# Tuning a nanobody against a DUF1893 protein

The target is a DUF1893 domain-containing protein from Atopobiaceae, possibly a single domain of it: MSPCCSMTSSAADLDLARALLIANKDATCVAVRGEEIHVITESGVKPLLKMVMDGHSLKGFSVADKVVGKAPALLYAVLGPNAVFSPVMSWTGRAVLLAAGIATSYDQLVPHIQNRAKTGQCPMDASVQGVFDPYEAVGVLESRAAQMDISL

The starting binder is a nanobody (VHH): EVQLVESGGGLVQPGGSLRLSCAASGFTSSSYYEYWVRQAPGKGLEWVSEIDSDTSQAKYPQSVRGRFTISRDNAKNTLYLQMNSLRPEDTAVYYCAKLMELSSSPGTKIFRNVRGQGTLVTVSS

Structure prediction before any mutation:
């Protein structure tokens, strides 16, 4: 018996998340679970870190995120979505998502995510370069965000 | 309650044209986007057009750009998809949809995705 012609909710959710991310220039992240859609417009790891700090979860969600390096991937490992797609993903970001059992896809895979000035690596990704435990990463990223005067 | 009712699907030959309509009723809040998606047999869901509710700016993926046009008649509360130069690969069930804002906070908006029943478009000789 072949699969139903209609999409499964998870696969359809990811397709919609990708479409809305592309369509909405202000969106940095779109998370979809059935009829529930979250559109995030803040840059960087701040919105993900805030979700973790507030005890929120992305269980059951499919996520499209404009740029995924190691830091956001570690936060996704805590938040636990079903799938993450990113137009631009780093090697270590992909590795973290796969190790967490998250379905992972991307348009472009790059060695690392650059900082805004394009002079080096993203500072948030750099801060967790030697971190492998996603829950340890939360504390490291919280401390780094405070150092950079990023409000949570 | 909010309902979306699609019409205008059918059988058309390659190179032909078709206009889909999506009538909305029971609307109680502003939408963020109005859009069309399609699902071809055995394939995933594909976004094919959207229109921004505020600016009326339209966007299309490369697969339909130049052939499809989304528009809205605010007086009739109806969304349209004009499909020209149709190809067999455009065969699909077409759904209209609206994102209905549920809540908003700085940097984050939460929506309910309301979708119509779908209308079948078949492009075949």
């Amino acid at each position: 018996m072949s699969p139903c012609c209609s999409m499964t909710s998870s696969a359809a959710d990811l397709d919609l998340a990708r479409a809305l991310l592309i369509a909405n220039k202000d969106a940095t992240c779109v998370a979809v679970r059935g009829e529930e859609i979250h559109v995030i417009t803040e840059s960087g790891v701040k919105p993900l870190l805030k979700m973790v700090m507030d005890g929120h979860s992305l269980k059951g969600f499919s996520v499209a995120d404009k740029v995924v390096g190691k830091a956001p991937a570690l936060l996704y490992a805590v938040l636990g979505p079903n799938a993450v797609f990113s137009p631009v993903m780093s090697w270590t970001g992909r590795a973290v998502l796969l190790a967490a059992g998250i379905a992972t896809s991307y348009d472009q895979l790059v060695p690392h995510i650059q900082n805004r000035a394009k002079t080096g690596q993203c500072p948030m990704d750099a801060s967790v370069q030697g971190v492998f435990d996603p829950y340890e990463a939360v504390g490291v990223l919280e401390s780094r965000a405070a150092q950079m005067d990023i409000s949570l | 309650e909010v309902q979306l009712v699609e019409s205008g699907g059918g059988l058309v030959q390659p190179g032909g044209s078709l206009r889909l309509s999506c009538a909305a009723s029971g609307f109680t809040s502003s939408s963020y986007y109005e859009y069309w998606v399609r699902q071809a047999p055995g394939k995933g869901l594909e976004w094919v057009s959207e229109i921004d509710s505020d600016t009326s700016q339209a966007k299309y993926p490369q697969s339909v750009r130049g052939r499809f046009t989304i528009s809205r008649d605010n007086a009739k509360n109806t969304l349209y998809l004009q499909m020209n130069s149709l190809r067999p690969e455009d065969t699909a069930v077409y759904y209209c949809a609206k994102l209905m804002e549920l809540s908003s906070s700085p940097g984050t908006k939460i929506f309910r995705n309301v979708r119509g029943q779908g209308t079948l478009v078949t492009v075949s000789s």

The site combines a helical patch, from target Asp15 to Ala23, with a strand and its flanking loops, from target Gly34 to Glu42. In the nanobody's third binding loop, CDR3, the backbones of Gly107, Lys109, Phe111 and Asn113 hydrogen bond to those of target Thr41, Val39, Ile37 and Glu35, respectively. Binder Tyr35, in CDR1, and the framework residues Leu45 and Trp47 meet the helix.

Numbering is sequential along each chain and follows no antibody scheme, and residues belong to the binder unless marked as the target's. However plausible they look, all structures and binding effects here are computed, not measured. Each variant is built on and compared with the baseline, the best design so far.

## Variant 1

Changing leucine 99 to lysine and phenylalanine 111 to leucine, both in CDR3, is predicted to impair binding severely. In the baseline, Leu99 rests against target Leu20 and Phe111 against target Val39, but the variant cannot be placed reliably on the target. A charge on a hydrophobic patch, the loss of an aromatic ring, or both could be responsible. Neither change is kept.

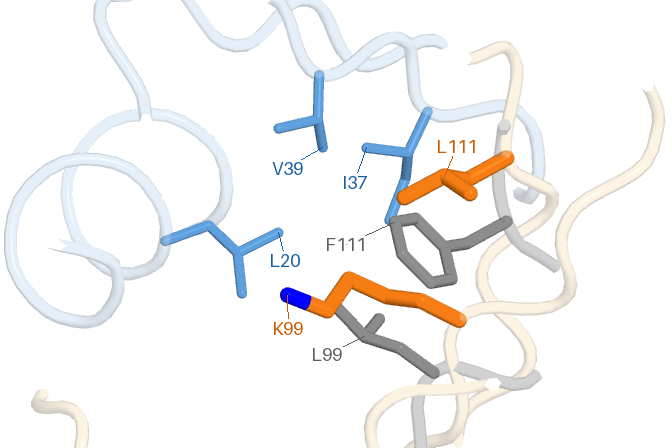
Leucine 99 to lysine and phenylalanine 111 to leucine, with old side chains in gray, new ones in orange, and target Leu20, Ile37 and Val39 in blue. In every panel, a dashed line is a polar contact in that particular model; the text goes by what most predictions agree on, which may be fewer bonds.

## Variant 2

With arginine 112 changed to glutamate and asparagine 113 to phenylalanine in CDR3, the nanobody is expected to be a much weaker binder. Arg112 forms a salt bridge with target Glu35, and Asn113 lies against target Glu35 and Ile37. No dependable complex emerges for the variant. Glutamate probably turns attraction into repulsion, and the ring may be too bulky. The baseline stands.

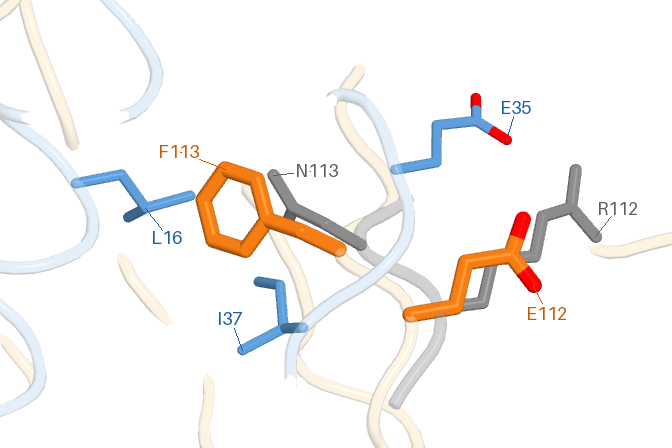
Arginine 112 to glutamate and asparagine 113 to phenylalanine, overlaid on the baseline pose near target Leu16, Glu35 and Ile37.

## Variant 3

The CDR3 pair lysine 109 to valine and asparagine 113 to histidine is predicted to be damaging. Both positions retain their backbone hydrogen bonds, His113 additionally reaches target Leu16, and Tyr35 picks up target Leu20. These added contacts do not explain the setback, and the pair is dropped.

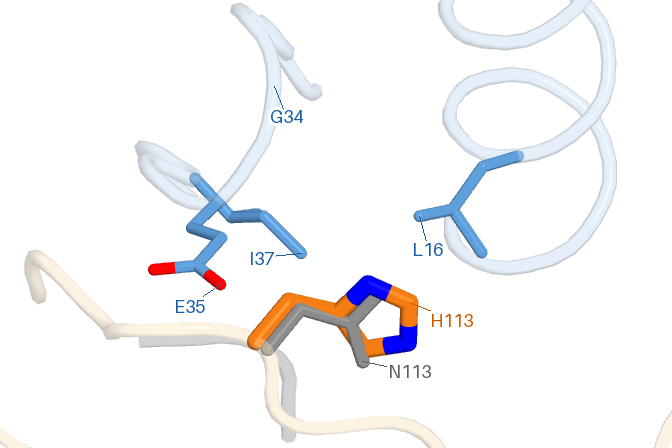
Asparagine 113 to histidine, with target Leu16, Gly34, Glu35 and Ile37.

## Variant 4

Changing tyrosine 35 to leucine in CDR1 and arginine 112 to alanine in CDR3 is predicted to impair binding. Tyr35 sits against target Leu16, whereas Leu35 only grazes target Leu20. Ala112, short and uncharged, cannot form the salt bridge to target Glu35. Either loss could matter, and both original residues stay.

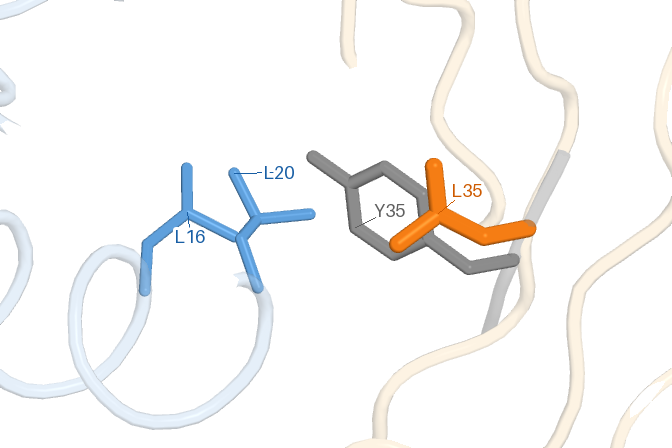
Tyrosine 35 to leucine, with target Leu16 and Leu20.

## Variant 5

Together, tyrosine 32 to lysine in CDR1 and asparagine 113 to isoleucine in CDR3 are predicted to improve binding. Position 32 has no lasting contact before or after. Ile113 preserves the contacts with target Glu35 and Ile37, including the backbone bond, and adds target Leu16. Meanwhile, Tyr35 shifts from target Leu16 to target Leu20, which Leu99 releases.

A hydrophobic side chain plausibly suits the space between target Leu16 and Ile37 better than a polar amide, although the pairing prevents assigning credit. This variant becomes the baseline.

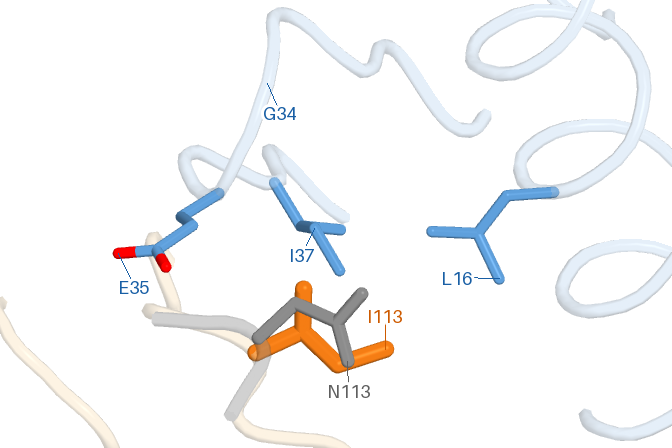
Asparagine 113 to isoleucine, with target Leu16, Gly34, Glu35 and Ile37.

## Variant 6

A variant carrying serine 56 to glycine in CDR2 and isoleucine 113 to leucine in CDR3 is expected to be a weaker binder. Neither residue at 56 engages the target steadily. Leu113 holds on to target Glu35 and Ile37 but loses target Leu16. Isoleucine branches closer to the backbone and may fit this spot better, though glycine's flexibility could also carry a cost. The baseline is unchanged.

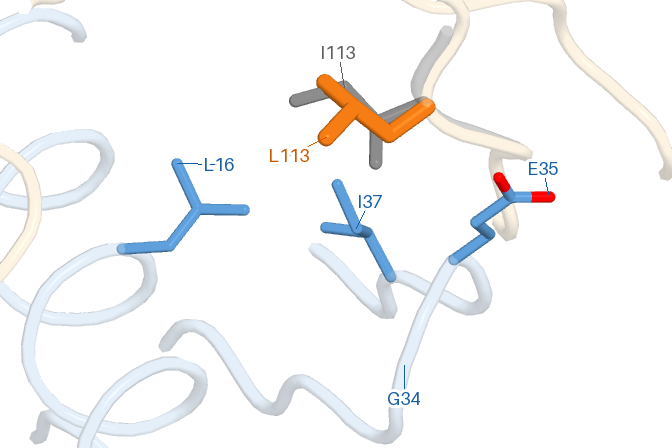
Isoleucine 113 to leucine, with target Leu16, Gly34, Glu35 and Ile37.

## Variant 7

Changing phenylalanine 111 to methionine and isoleucine 113 back to asparagine is predicted to be damaging. Met111 keeps the backbone bond to target Ile37 and the contact with target Val39. Asn113 gives up target Leu16, which Tyr35 touches again. This fits a preference for isoleucine at 113, but a flexible methionine may also be a poor substitute for a flat ring. Both changes are discarded.

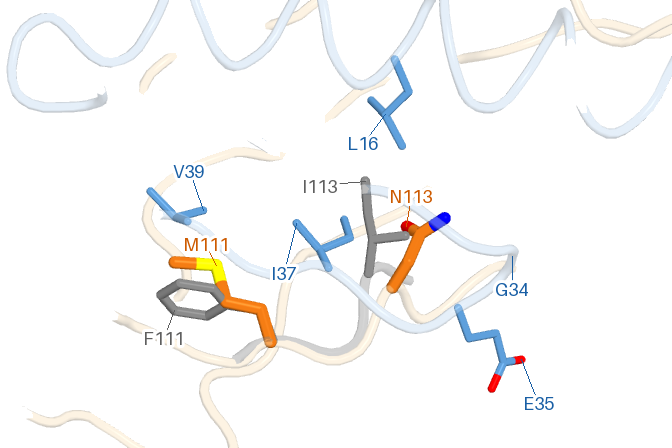
Phenylalanine 111 to methionine and isoleucine 113 to asparagine, with target Leu16, Gly34, Glu35, Ile37 and Val39.

## Variant 8

Glutamate 50 to aspartate in CDR2, combined with proline 106 to serine in CDR3, is predicted to impair binding. Glu50 brushes target Ala23 and Asn24, while the shorter Asp50 brushes only the former. Ser106 loses proline's faint contact with target Glu42. Such marginal contacts explain little, though removing proline may loosen the loop. The baseline holds.

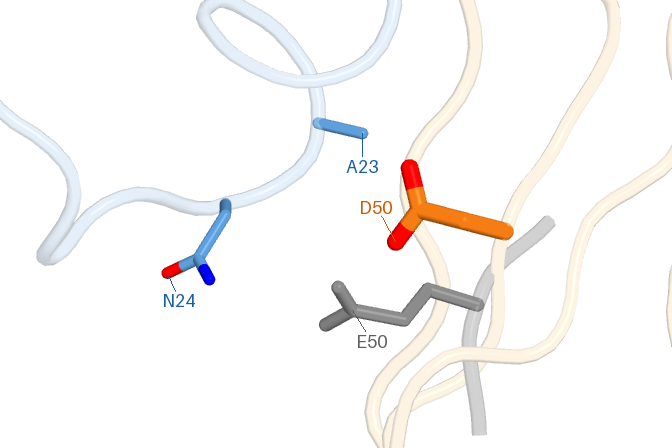
Glutamate 50 to aspartate, with target Ala23 and Asn24.

## Variant 9

The single CDR2 change aspartate 52 to glutamate is predicted to be advantageous. The side chain keeps its charge and grows by one carbon, but neither version touches the target consistently, so the contacts offer no explanation. Glu52 joins Lys32 and Ile113 in the baseline.

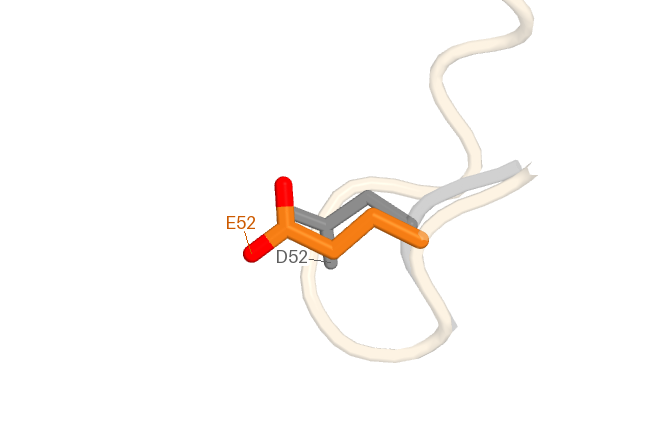
Aspartate 52 to glutamate, with no target residue near enough to be drawn.

## Variant 10

Changing tyrosine 35 to tryptophan in CDR1 and lysine 109 to aspartate in CDR3 is predicted to be highly damaging. In the baseline, Tyr35 leans on target Leu20 and Lys109 bonds to target Val39 through its backbone. The variant has no trustworthy bound arrangement. The larger ring may crowd the helix, and aspartate generally favors strands poorly. Neither change is adopted.

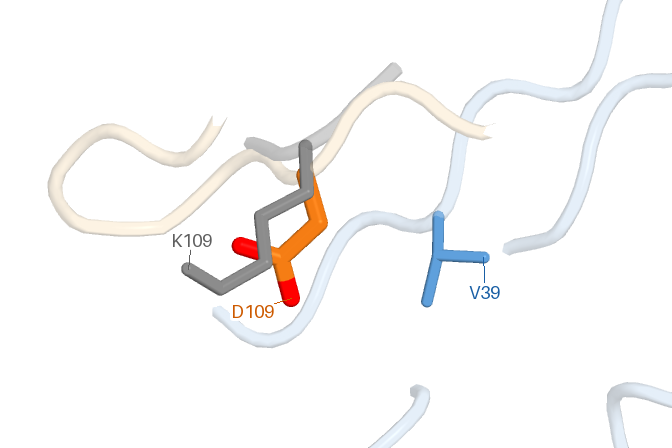
Lysine 109 to aspartate, with target Val39.

## Variant 11

On its own, phenylalanine 111 to leucine is predicted to impair binding sharply. Leu111 maintains the backbone bond to target Ile37 and the contact with target Val39, and even adds packing against that isoleucine. However, framework Trp47 loses target Ile22. The aromatic ring may help seat the nanobody across strand and helix in a way leucine cannot. This change could by itself account for the outcome of variant 1, and Phe111 stays.

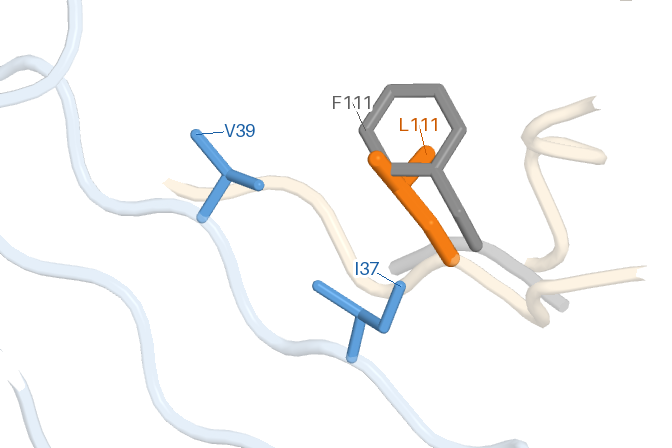
Phenylalanine 111 to leucine, with target Ile37 and Val39.

## Variant 12

With only tyrosine 35 changed to tryptophan, the nanobody is expected to be a far weaker binder. Tyrosine fits against target Leu20, while tryptophan again leaves the complex uncertain, perhaps because its double ring lacks room. Variant 10 therefore says little about aspartate at 109, since tryptophan alone suffices for a large predicted loss. Tyr35 remains.

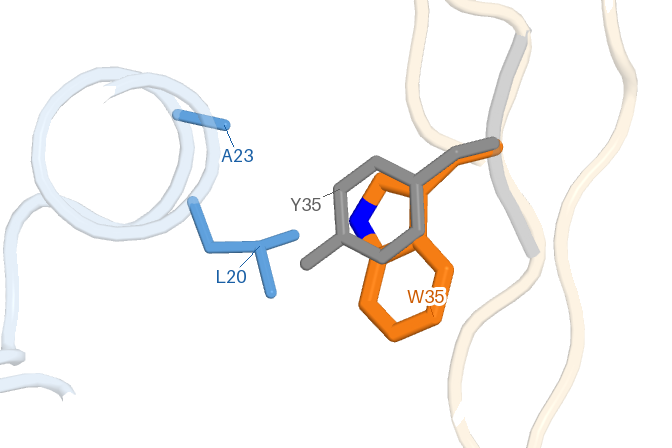
Tyrosine 35 to tryptophan, overlaid on the baseline pose near target Leu20 and Ala23.

## Variant 13

Tyrosine 35 to threonine in CDR1, with isoleucine 110 to leucine in CDR3, is predicted to be very damaging. Thr35 no longer reaches target Leu20, and Leu99 loses the contact it makes with target Ile37 in the baseline. Leu110 retains target His38 and adds target Glu36. A gap left by the small threonine is a likely cause, although it is not tested alone. The pair is set aside.

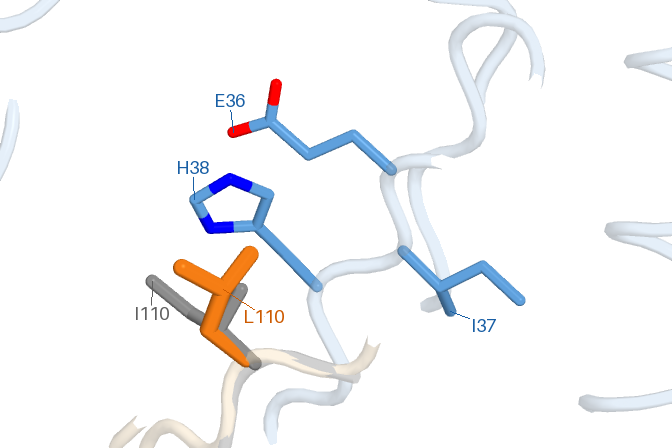
Isoleucine 110 to leucine, with target Glu36, Ile37 and His38.

## Variant 14

Combining tyrosine 35 to threonine with phenylalanine 111 to glutamine is predicted to impair binding greatly. The rings that cover target Leu20 and Val39 both give way to smaller polar groups, and no convincing complex results. These hydrophobic surfaces are probably left without suitable partners. The baseline keeps both rings.

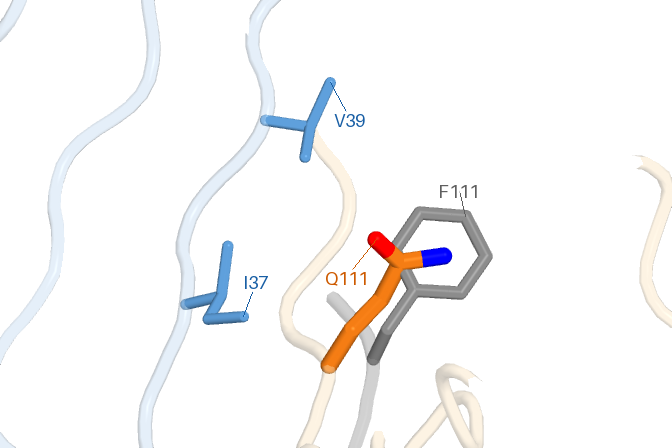
Phenylalanine 111 to glutamine, with target Ile37 and Val39.

## Variant 15

Leucine 99 to methionine in CDR3 is predicted to be tolerated, with binding about unchanged. Met99 keeps leucine's contact with target Ile37 and extends to target Leu20. Either hydrophobic chain seems to suit this space, and with no clear gain, Leu99 is retained.

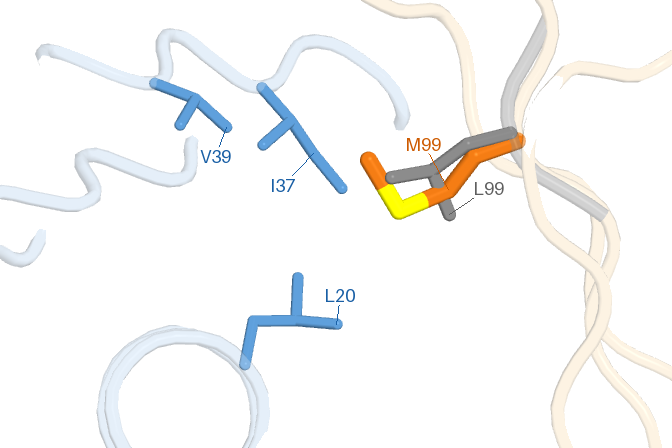
Leucine 99 to methionine, with target Leu20, Ile37 and Val39.

## Variant 16

After changing lysine 109 to arginine in CDR3, the nanobody is expected to be a comparable binder. Both residues are positively charged and bond to target Val39 through the backbone, which probably explains the lack of effect. The change is not carried forward.

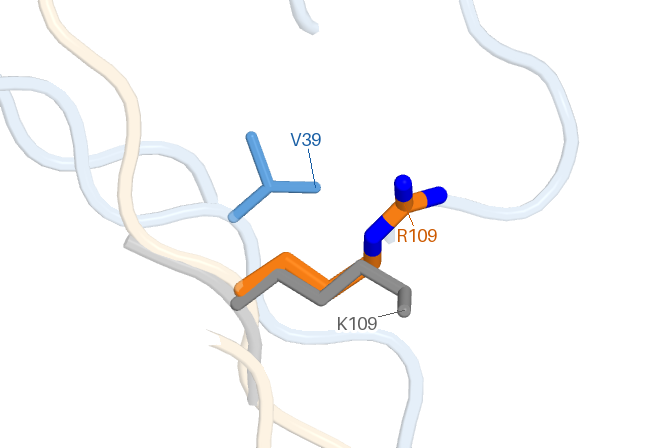
Lysine 109 to arginine, with target Val39.

## Variant 17

Changing serine 53 to valine in CDR2 and lysine 109 to glutamate in CDR3 is predicted to improve binding. Position 53 has no persistent contact in either form, and Glu109 makes the same backbone bond to target Val39 as lysine. Altered charge or loop shape might help, but the contacts reveal neither the cause nor which change matters. Both enter the baseline.

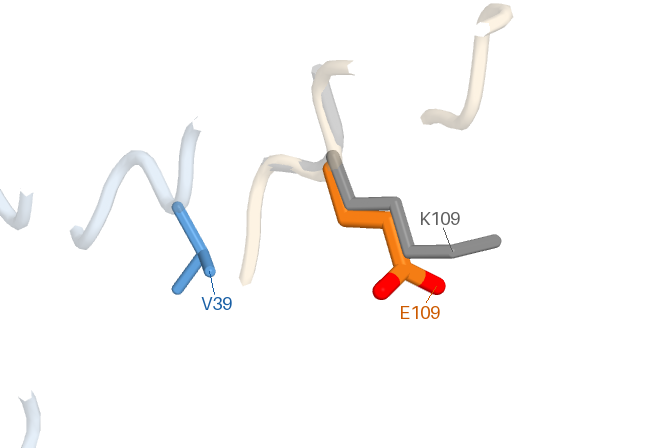
Lysine 109 to glutamate, with target Val39.

## The final design

The best design overall is variant 17: EVQLVESGGGLVQPGGSLRLSCAASGFTSSSKYEYWVRQAPGKGLEWVSEIEVDTSQAKYPQSVRGRFTISRDNAKNTLYLQMNSLRPEDTAVYYCAKLMELSSSPGTEIFRIVRGQGTLVTVSS

It carries tyrosine 32 to lysine, aspartate 52 to glutamate, serine 53 to valine, lysine 109 to glutamate and asparagine 113 to isoleucine. Its interface is modelled with confidence, and it is expected to be a much stronger binder than the starting nanobody.

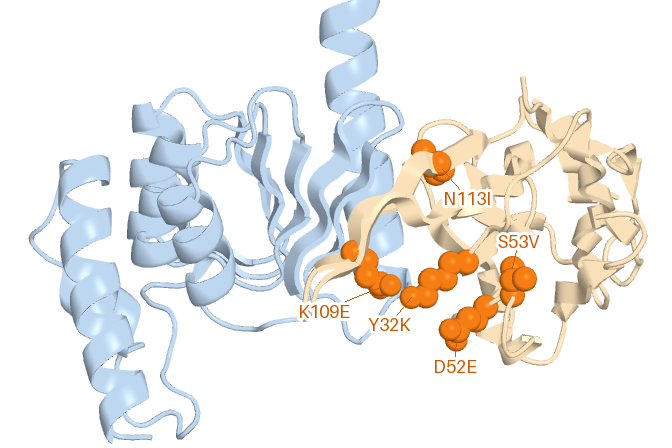
The final complex, with the target in pale blue, the binder in pale orange, and side chains that differ from the start as orange spheres.

## What this target wants from a binder

The predictions favor a CDR3 whose backbone pairs with the target strand at positions 107, 109, 111 and 113, while Tyr35, Leu45 and Trp47 cover the helix. Shape appears to matter most in three places: tyrosine at 35 against target Leu20, phenylalanine at 111 against target Val39, and isoleucine at 113 between target Leu16 and Ile37.

The favored designs also keep Ile110 on target His38 and Arg112 paired with target Glu35, though neither position is changed alone. Position 99 accepts leucine or methionine. Position 109, which works through its backbone, accepts long side chains of either charge. Glu52 is favored without any steady contact.

The clearest changes to avoid are tryptophan at 35 and leucine at 111. Paired changes also caution against smaller residues at 35, lysine at 99, methionine or glutamine at 111, loss of the positive charge at 112, and rings or leucine at 113. Added contacts alone do not ensure better predicted binding.